# Designing an Antibody Fv Against Devosia Cytochrome c

A tyrosine on one of the target's helices sits amid leucines, acidic residues and another tyrosine, offering both a ring to lean against and a hydroxyl for hydrogen bonding. The target is cytochrome c from an unclassified Devosia, possibly just one domain of it.

Target sequence: MTDGEQIYKYHCWNCHGEGPGKPGTTALAALHGDSLPAVLEERTDLDPEYIRYLVRNGVSIMPHFRQTHISDTQLEALVDYLTRNNLQ

Starting Fv: VH: EVQLVQSGAEVKKPGSSVKVSCKASGGISNNLSISWVRQAPGQGLEWMGGYNSFRGTTNYAQKFQGRVTITADESTSTAYMELSSLRSEDTAVYYCARHLNPSLSGDIGLENVLFYWGQGTLVTVSS VL: DIQMTQSPSSLSASVGDRVTITCRASQSIDTYLNWYQQKPGKAPKLLIYDADWLLSGVPSRFSGSGSGTDFTLTISSLQPEDFATYYCQQSYSSTATFGQGTKLEIK

Backbone model:
Amino acid sequence: MTDGEQIYKYHCWNCHGEGPGKPGTTALAALHGDSLPAVLEERTDLDPEYIRYLVRNGVSIMPHFRQTHISDTQLEALVDYLTRNNLQ
Amino acid sequence: EVQLVQSGAEVKKPGSSVKVSCKASGGISNNLSISWVRQAPGQGLEWMGGYNSFRGTTNYAQKFQGRVTITADESTSTAYMELSSLRSEDTAVYYCARHLNPSLSGDIGLENVLFYWGQGTLVTVSS
Amino acid sequence: DIQMTQSPSSLSASVGDRVTITCRASQSIDTYLNWYQQKPGKAPKLLIYDADWLLSGVPSRFSGSGSGTDFTLTISSLQPEDFATYYCQQSYSSTATFGQGTKLEIK
Repeated sequence: MTDGEQIYKYHCWNCHGEGPGKPGTTALAALHGDSLPAVLEERTDLDPEYIRYLVRNGVSIMPHFRQTHISDTQLEALVDYLTRNNLQ
Repeated sequence: EVQLVQSGAEVKKPGSSVKVSCKASGGISNNLSISWVRQAPGQGLEWMGGYNSFRGTTNYAQKFQGRVTITADESTSTAYMELSSLRSEDTAVYYCARHLNPSLSGDIGLENVLFYWGQGTLVTVSS
Repeated sequence: DIQMTQSPSSLSASVGDRVTITCRASQSIDTYLNWYQQKPGKAPKLLIYDADWLLSGVPSRFSGSGSGTDFTLTISSLQPEDFATYYCQQSYSSTATFGQGTKLEIK
């Protein structure tokens, strides 16, 4: 398991994981319907810079994560993990 | 890496039309939200219009309404800008620029942030 | 269309100087103000979006601030590579607009 995957599972999975009771996945499903995957790990179109922005600033019910919770090094690992399947 | 490659320089006569292409590759090839921005020699940047693939909308600056047509072919990841009734003051470098992909938040105010730029296409209008 | 007015139009400064460029919108645009740098013969390059969010890889001497109608770009200690033209751009509306630009020249 990569450092980025560990960071994702620790901080993000409870809200963005697969299955019922995942408020991040539910919110993304409401935003996109069937046009894009609601499960964040299944996306292939994520902008690295926008991930950094959202992690640091939060959006709606998603909290922001300061450097004391996700360091800058950990954020880069998380970005690498979430963009690993981006289409060329 | 995201790349935007534009068609080559053009020399046009007044009264004609020009169509510039912008092919996106790398990164997010399925979403083609592109703006067109021009710059006359020695002048500033001028936003002409843009296509928002997430909303399926096209918007034009008031100055260019009626003369510019922006289209996209998502199967080839290519956007086009056509400017008609050319005049000498239309001589400029024309840039395409890809928008931020706002799909994680739907924040409208971030949809026209111009992250990646093409190399520019010089269009010269001379008699 | 929302009008964006930059000040000053041009500016002479020395390496090491602190520089402030301002941008005013004709109506409130919340924080939806972006800053671009352009060097001669090159495409513009995004530096800051959402008034104060610095892109990865942009030097920390660049900063942005403001909300509503009045915005600033600050370079805390000029370097030789910072001499360029700077543009603000609003993304609040569906019809984006740029300021007229500020040319930053070496003194």

That tyrosine is target Y50. Numbering is sequential along each chain, and binder residues are marked heavy or light. Each trial alters the template, the best design so far. All structures and binding effects here come from computation, and none is an experimental finding.

## Trial 1

Light Y49, in the framework, rests against target E49 and Y53. Light W53, in CDR-L2, hydrogen-bonds to target E49 and contacts R52, Y53 and R56. What is light Y49->K + light W53->Y likely to do to binding?

Prediction: Likely diminish it. The variant cannot be placed reliably. Lost aromatic surface may be responsible, though neither replacement is isolated.

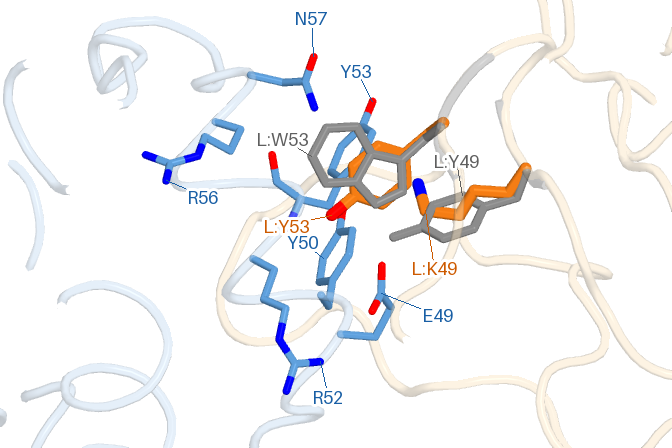
Light Y49->K + light W53->Y, overlaid on the template's pose, with old side chains gray, new ones orange and target E49, Y50, R52, Y53, R56 and N57 blue. The close-ups each come from a single predicted structure, whose polar contacts are dashed; the description keeps to bonds found in a majority of the models.

## Trial 2

Light D50, in CDR-L2, touches and hydrogen-bonds to target Y53. Is light D50->W a weaker or stronger partner for the target?

Prediction: Weaker, it appears. No dependable pose emerges. A bulky indole probably cannot replace a small acceptor for the tyrosine hydroxyl.

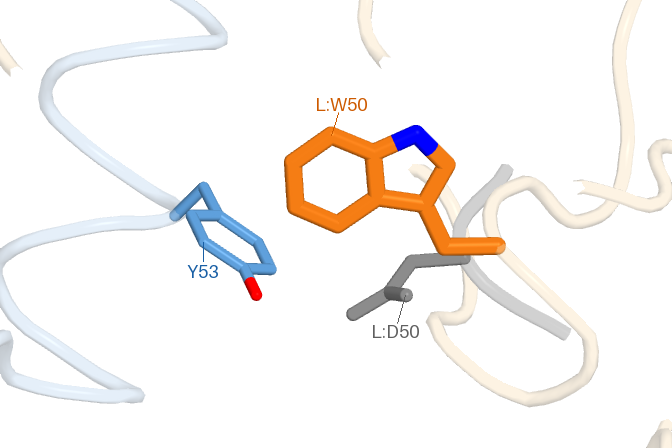
Light D50->W beside target Y53.

## Trial 3

In CDR-H1, heavy G26 grazes target L87 and Q88, while heavy N30 contacts L87. How does heavy G26->R + heavy N30->D affect recognition?

Prediction: Recognition looks essentially the same. The arginine reaches target Q88 and the aspartate has no lasting contact, perhaps an even trade at the target's tail.

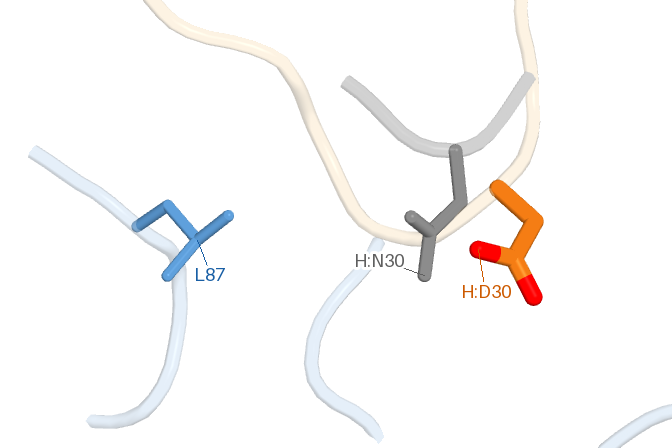
Heavy N30->D near target L87.

## Trial 4

In CDR-H3, heavy G106 brushes target L31 and heavy F115 lies against target E49. Can heavy G106->Y + heavy F115->R be regarded as beneficial for engagement?

Prediction: No, it looks inconsequential. The tyrosine meets target L31, the arginine hardly reaches E49, and heavy R98 loses its salt bridge to target D47. Gains and losses may cancel.

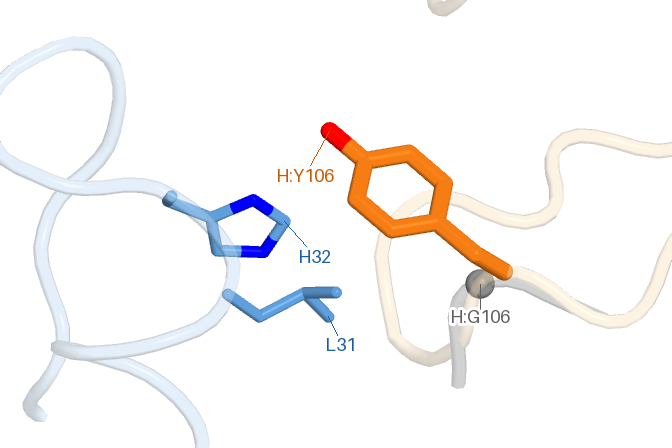
Heavy G106->Y with target L31 and H32.

## Trial 5

Heavy L110, in CDR-H3, contacts target Y50 and Y53; light Y49 contacts target E49 and Y53. Is it correct that heavy L110->F + light Y49->Q outperforms the template?

Prediction: Incorrect; it is expected to underperform badly. Its placement is uncertain. Both replacements border target Y53, so crowding or a lost ring could be responsible.

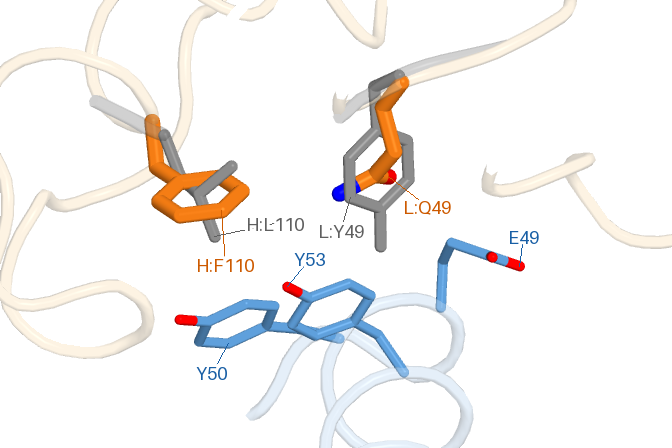
Heavy L110->F + light Y49->Q, overlaid on the template's pose, with target E49, Y50 and Y53.

## Trial 6

Heavy R98, in CDR-H3, forms a salt bridge with target D47. Does heavy R98->K lose or gain affinity?

Prediction: Neither, by this estimate. Lysine keeps the charge but makes no persistent contact, suggesting that the bridge contributes little.

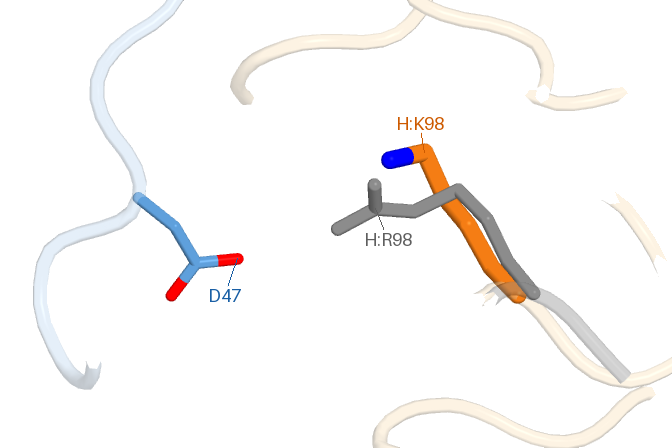
Heavy R98->K near target D47.

## Trial 7

Heavy S53, in CDR-H2, has no stable target contact. Heavy S105, in CDR-H3, touches and hydrogen-bonds to target Y50. What is heavy S53->P + heavy S105->V likely to do to binding?

Prediction: Likely diminish it. The complex is not modelled with confidence. Branched valine may crowd target Y50, or proline may distort CDR-H2.

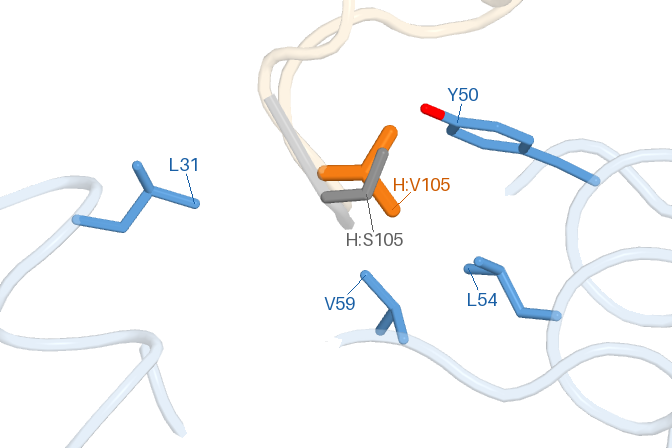
Heavy S105->V among target L31, Y50, L54 and V59.

## Trial 8

Heavy I28, in CDR-H1, lies against target D45 and D47; light Y49 meets target E49 and Y53. Is heavy I28->L + light Y49->P a weaker or stronger partner?

Prediction: Weaker, it appears. No trustworthy pose results. Proline, which removes an aromatic ring and constrains the backbone, is the likelier but unproven cause.

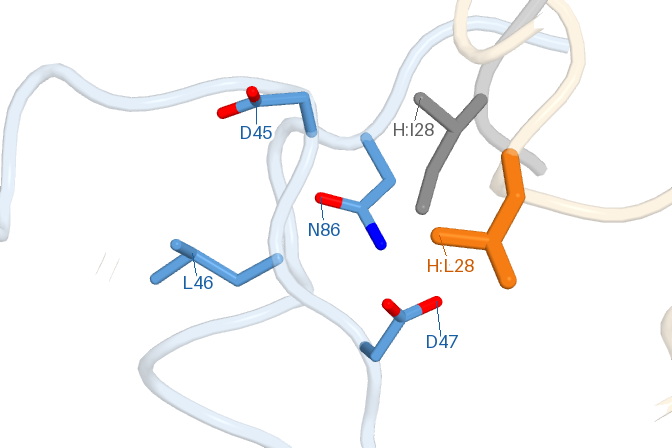
Heavy I28->L with target D45, L46, D47 and N86.

## Trial 9

Heavy L110 contacts target Y50 and Y53. Light S56, in CDR-L2, touches target R52 and hydrogen-bonds through its backbone to E49. How does heavy L110->M + light S56->H affect recognition?

Prediction: Modelled recognition improves, and this becomes the template. Methionine retains target Y50 but not Y53. Histidine keeps serine's contacts and adds target E76. That longer reach may help, as may methionine's flexibility; their contributions cannot be separated.

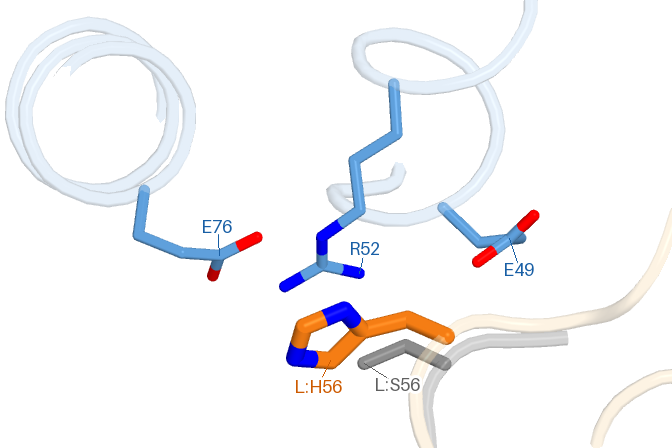
Light S56->H with target E49, R52 and E76.

## Trial 10

In the template's CDR-H3, heavy L100 contacts target D47 and Y50, and heavy N101 hydrogen-bonds to target D45 and D47. Is heavy L100->F + heavy N101->H beneficial for engagement?

Prediction: No, it looks detrimental. Phenylalanine contacts target E49 and Y50, while histidine loses the hydrogen bonds and only skims Y50. Heavy S105 and M110 also stop nestling against target Y50, suggesting that the larger rings disturb the loop's fit.

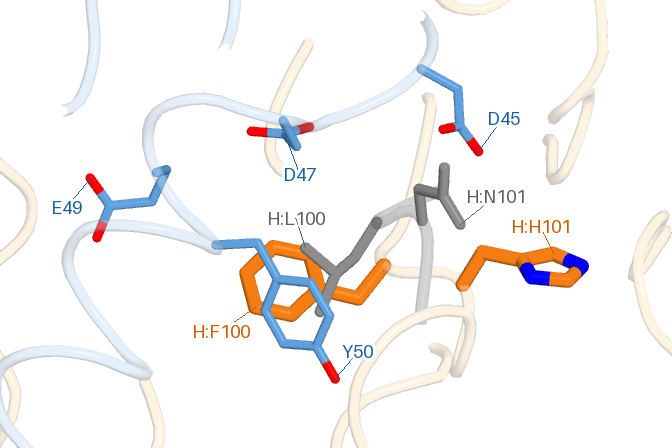
Heavy L100->F + heavy N101->H with target D45, D47, E49 and Y50.

## Trial 11

Heavy G106 brushes target L31, and light L55, in CDR-L2, rests against target E49. Does heavy G106->L + light L55->F outperform the template?

Prediction: No; expected performance is on par. Leucine meets target L31 and phenylalanine keeps E49, but heavy N101 loses its hydrogen bonds to target D45 and D47, possibly offsetting the added contact.

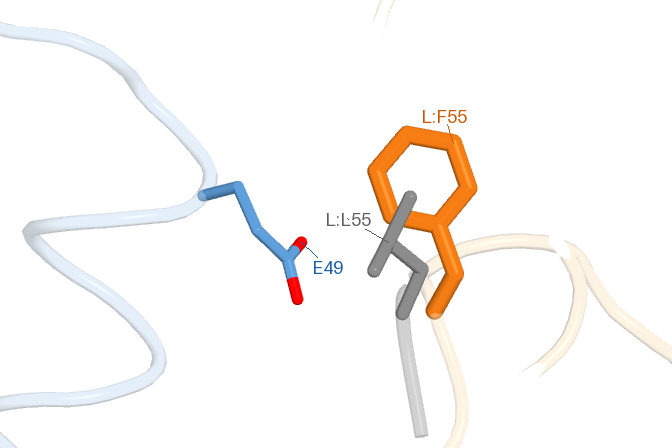
Light L55->F beside target E49.

## Trial 12

Heavy N101 hydrogen-bonds to target D45 and D47, and heavy S105 to target Y50. Does heavy N101->D + heavy S105->G lose or gain affinity?

Prediction: Neither gain nor loss is expected. Aspartate gives up the bonds, but heavy Y116 gains one to target D47, and glycine bonds to target Y50 through its backbone. These substitutes may compensate.

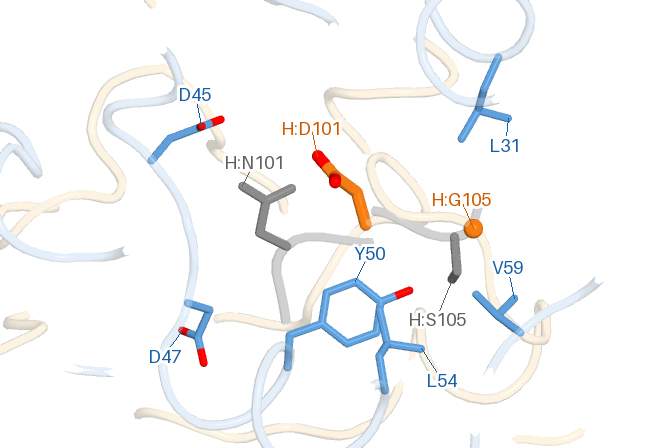
Heavy N101->D + heavy S105->G with target L31, D45, D47, Y50, L54 and V59.

## Trial 13

Light Y49 contacts target E49 and Y53 and, in this template, also hydrogen-bonds to E49. What is light Y49->R likely to do to binding?

Prediction: Likely diminish it greatly. No convincing pose remains. This lone replacement echoes the paired lysine, glutamine and proline variants: the site seems to need tyrosine's ring, and a charge complementary to target E49 is no substitute.

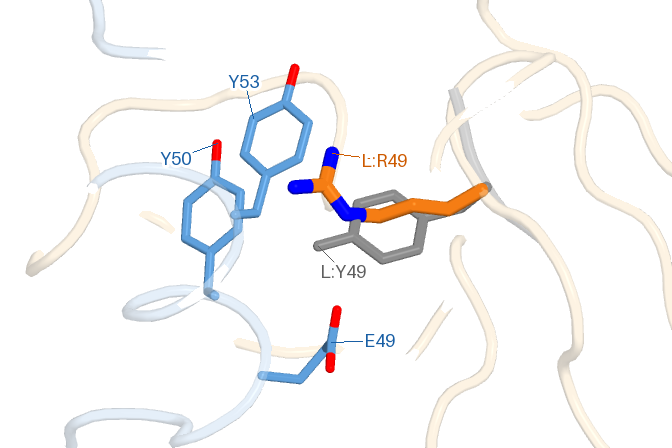
Light Y49->R, overlaid on the template's pose, with target E49, Y50 and Y53.

## Trial 14

Heavy S103, in CDR-H3, hydrogen-bonds to target R43 and, through its backbone, to H32. Heavy F115 contacts target E49. Is heavy S103->T + heavy F115->L a weaker or stronger partner?

Prediction: Stronger, it appears, and both replacements enter the template. Threonine preserves the bonds and adds close contact with target H32 and L36; leucine only grazes D47 and E49. Threonine's extra methyl plausibly fills space, though it is not tested alone.

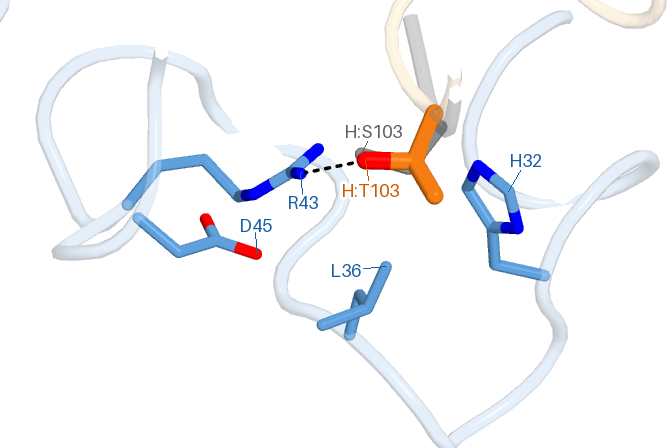
Heavy S103->T with target H32, L36, R43 and D45.

## Trial 15

Heavy S105 touches and hydrogen-bonds to target Y50, while heavy G106 brushes target L31. How does heavy S105->F + heavy G106->L affect recognition?

Prediction: Modelled recognition suffers severely. Phenylalanine bonds to target Y50 through its backbone and reaches V59 and S60; leucine finds no lasting partner. Contacts shift along the loop, with heavy T103 losing its snug fit against target H32. Since trial 11 tolerates this leucine, phenylalanine's bulk is the likelier cause.

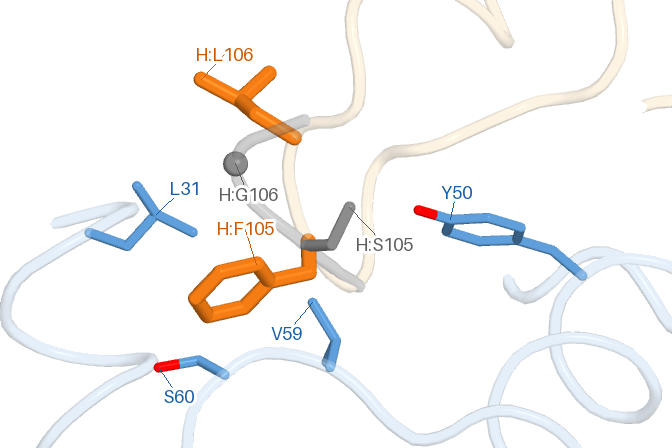
Heavy S105->F + heavy G106->L with target L31, Y50, V59 and S60.

## Trial 16

Heavy P102, in CDR-H3, makes only glancing contact with target Y50. Is heavy P102->E beneficial for engagement?

Prediction: Yes, it looks beneficial, and it joins the template. Glutamate also only skims target Y50, while heavy F54, in CDR-H2, gains contact with target L36. Removing proline may relax the loop, but glutamate's own contacts do not explain the gain.

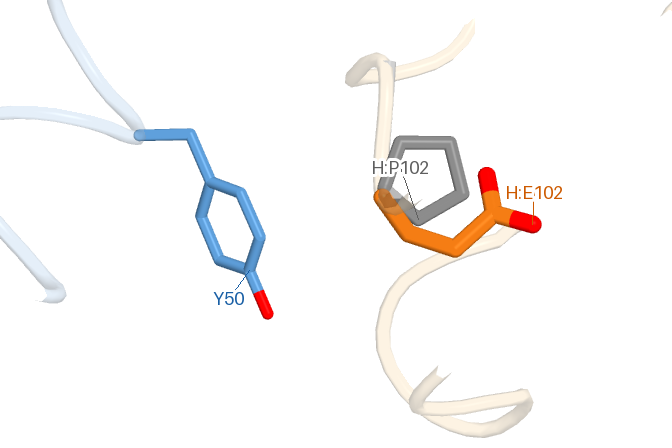
Heavy P102->E near target Y50.

## The resulting design

The best design carries heavy P102->E + heavy S103->T + heavy L110->M + heavy F115->L + light S56->H. Its predicted binding is far better than the start's, and its interface is modelled with moderate confidence.

Final Fv: VH: EVQLVQSGAEVKKPGSSVKVSCKASGGISNNLSISWVRQAPGQGLEWMGGYNSFRGTTNYAQKFQGRVTITADESTSTAYMELSSLRSEDTAVYYCARHLNETLSGDIGMENVLLYWGQGTLVTVSS VL: DIQMTQSPSSLSASVGDRVTITCRASQSIDTYLNWYQQKPGKAPKLLIYDADWLLHGVPSRFSGSGSGTDFTLTISSLQPEDFATYYCQQSYSSTATFGQGTKLEIK

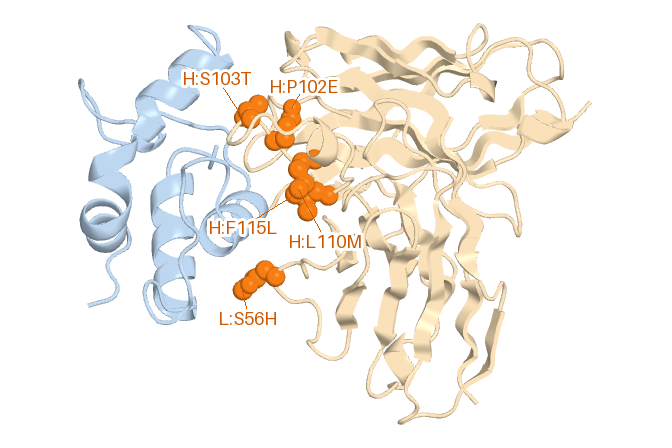
The final complex, with the target pale blue, the binder pale orange and side chains that differ from the start as orange spheres.

## What this target wants

The predictions favor a close fit around target Y50 and Y53. Target Y50 is surrounded by aliphatic heavy L100, M110 and the untested L104, with a small residue, serine or glycine, at heavy 105. Target Y53 is best served by aromatic light Y49 and a compact acceptor at light D50, with light W53 alongside.

At the edges, the favored designs have threonine at heavy 103 against target H32 and L36, histidine at light 56 reaching target E76, and leucine at heavy 115, each introduced in a pair. Glutamate beats proline at heavy 102 on its own. The heavy R98 salt bridge and heavy N101 hydrogen bonds appear dispensable or replaceable.

The predictions argue against removing light Y49, putting tryptophan at light 50, enlarging heavy 105, or placing rings at heavy 100 and 101 together.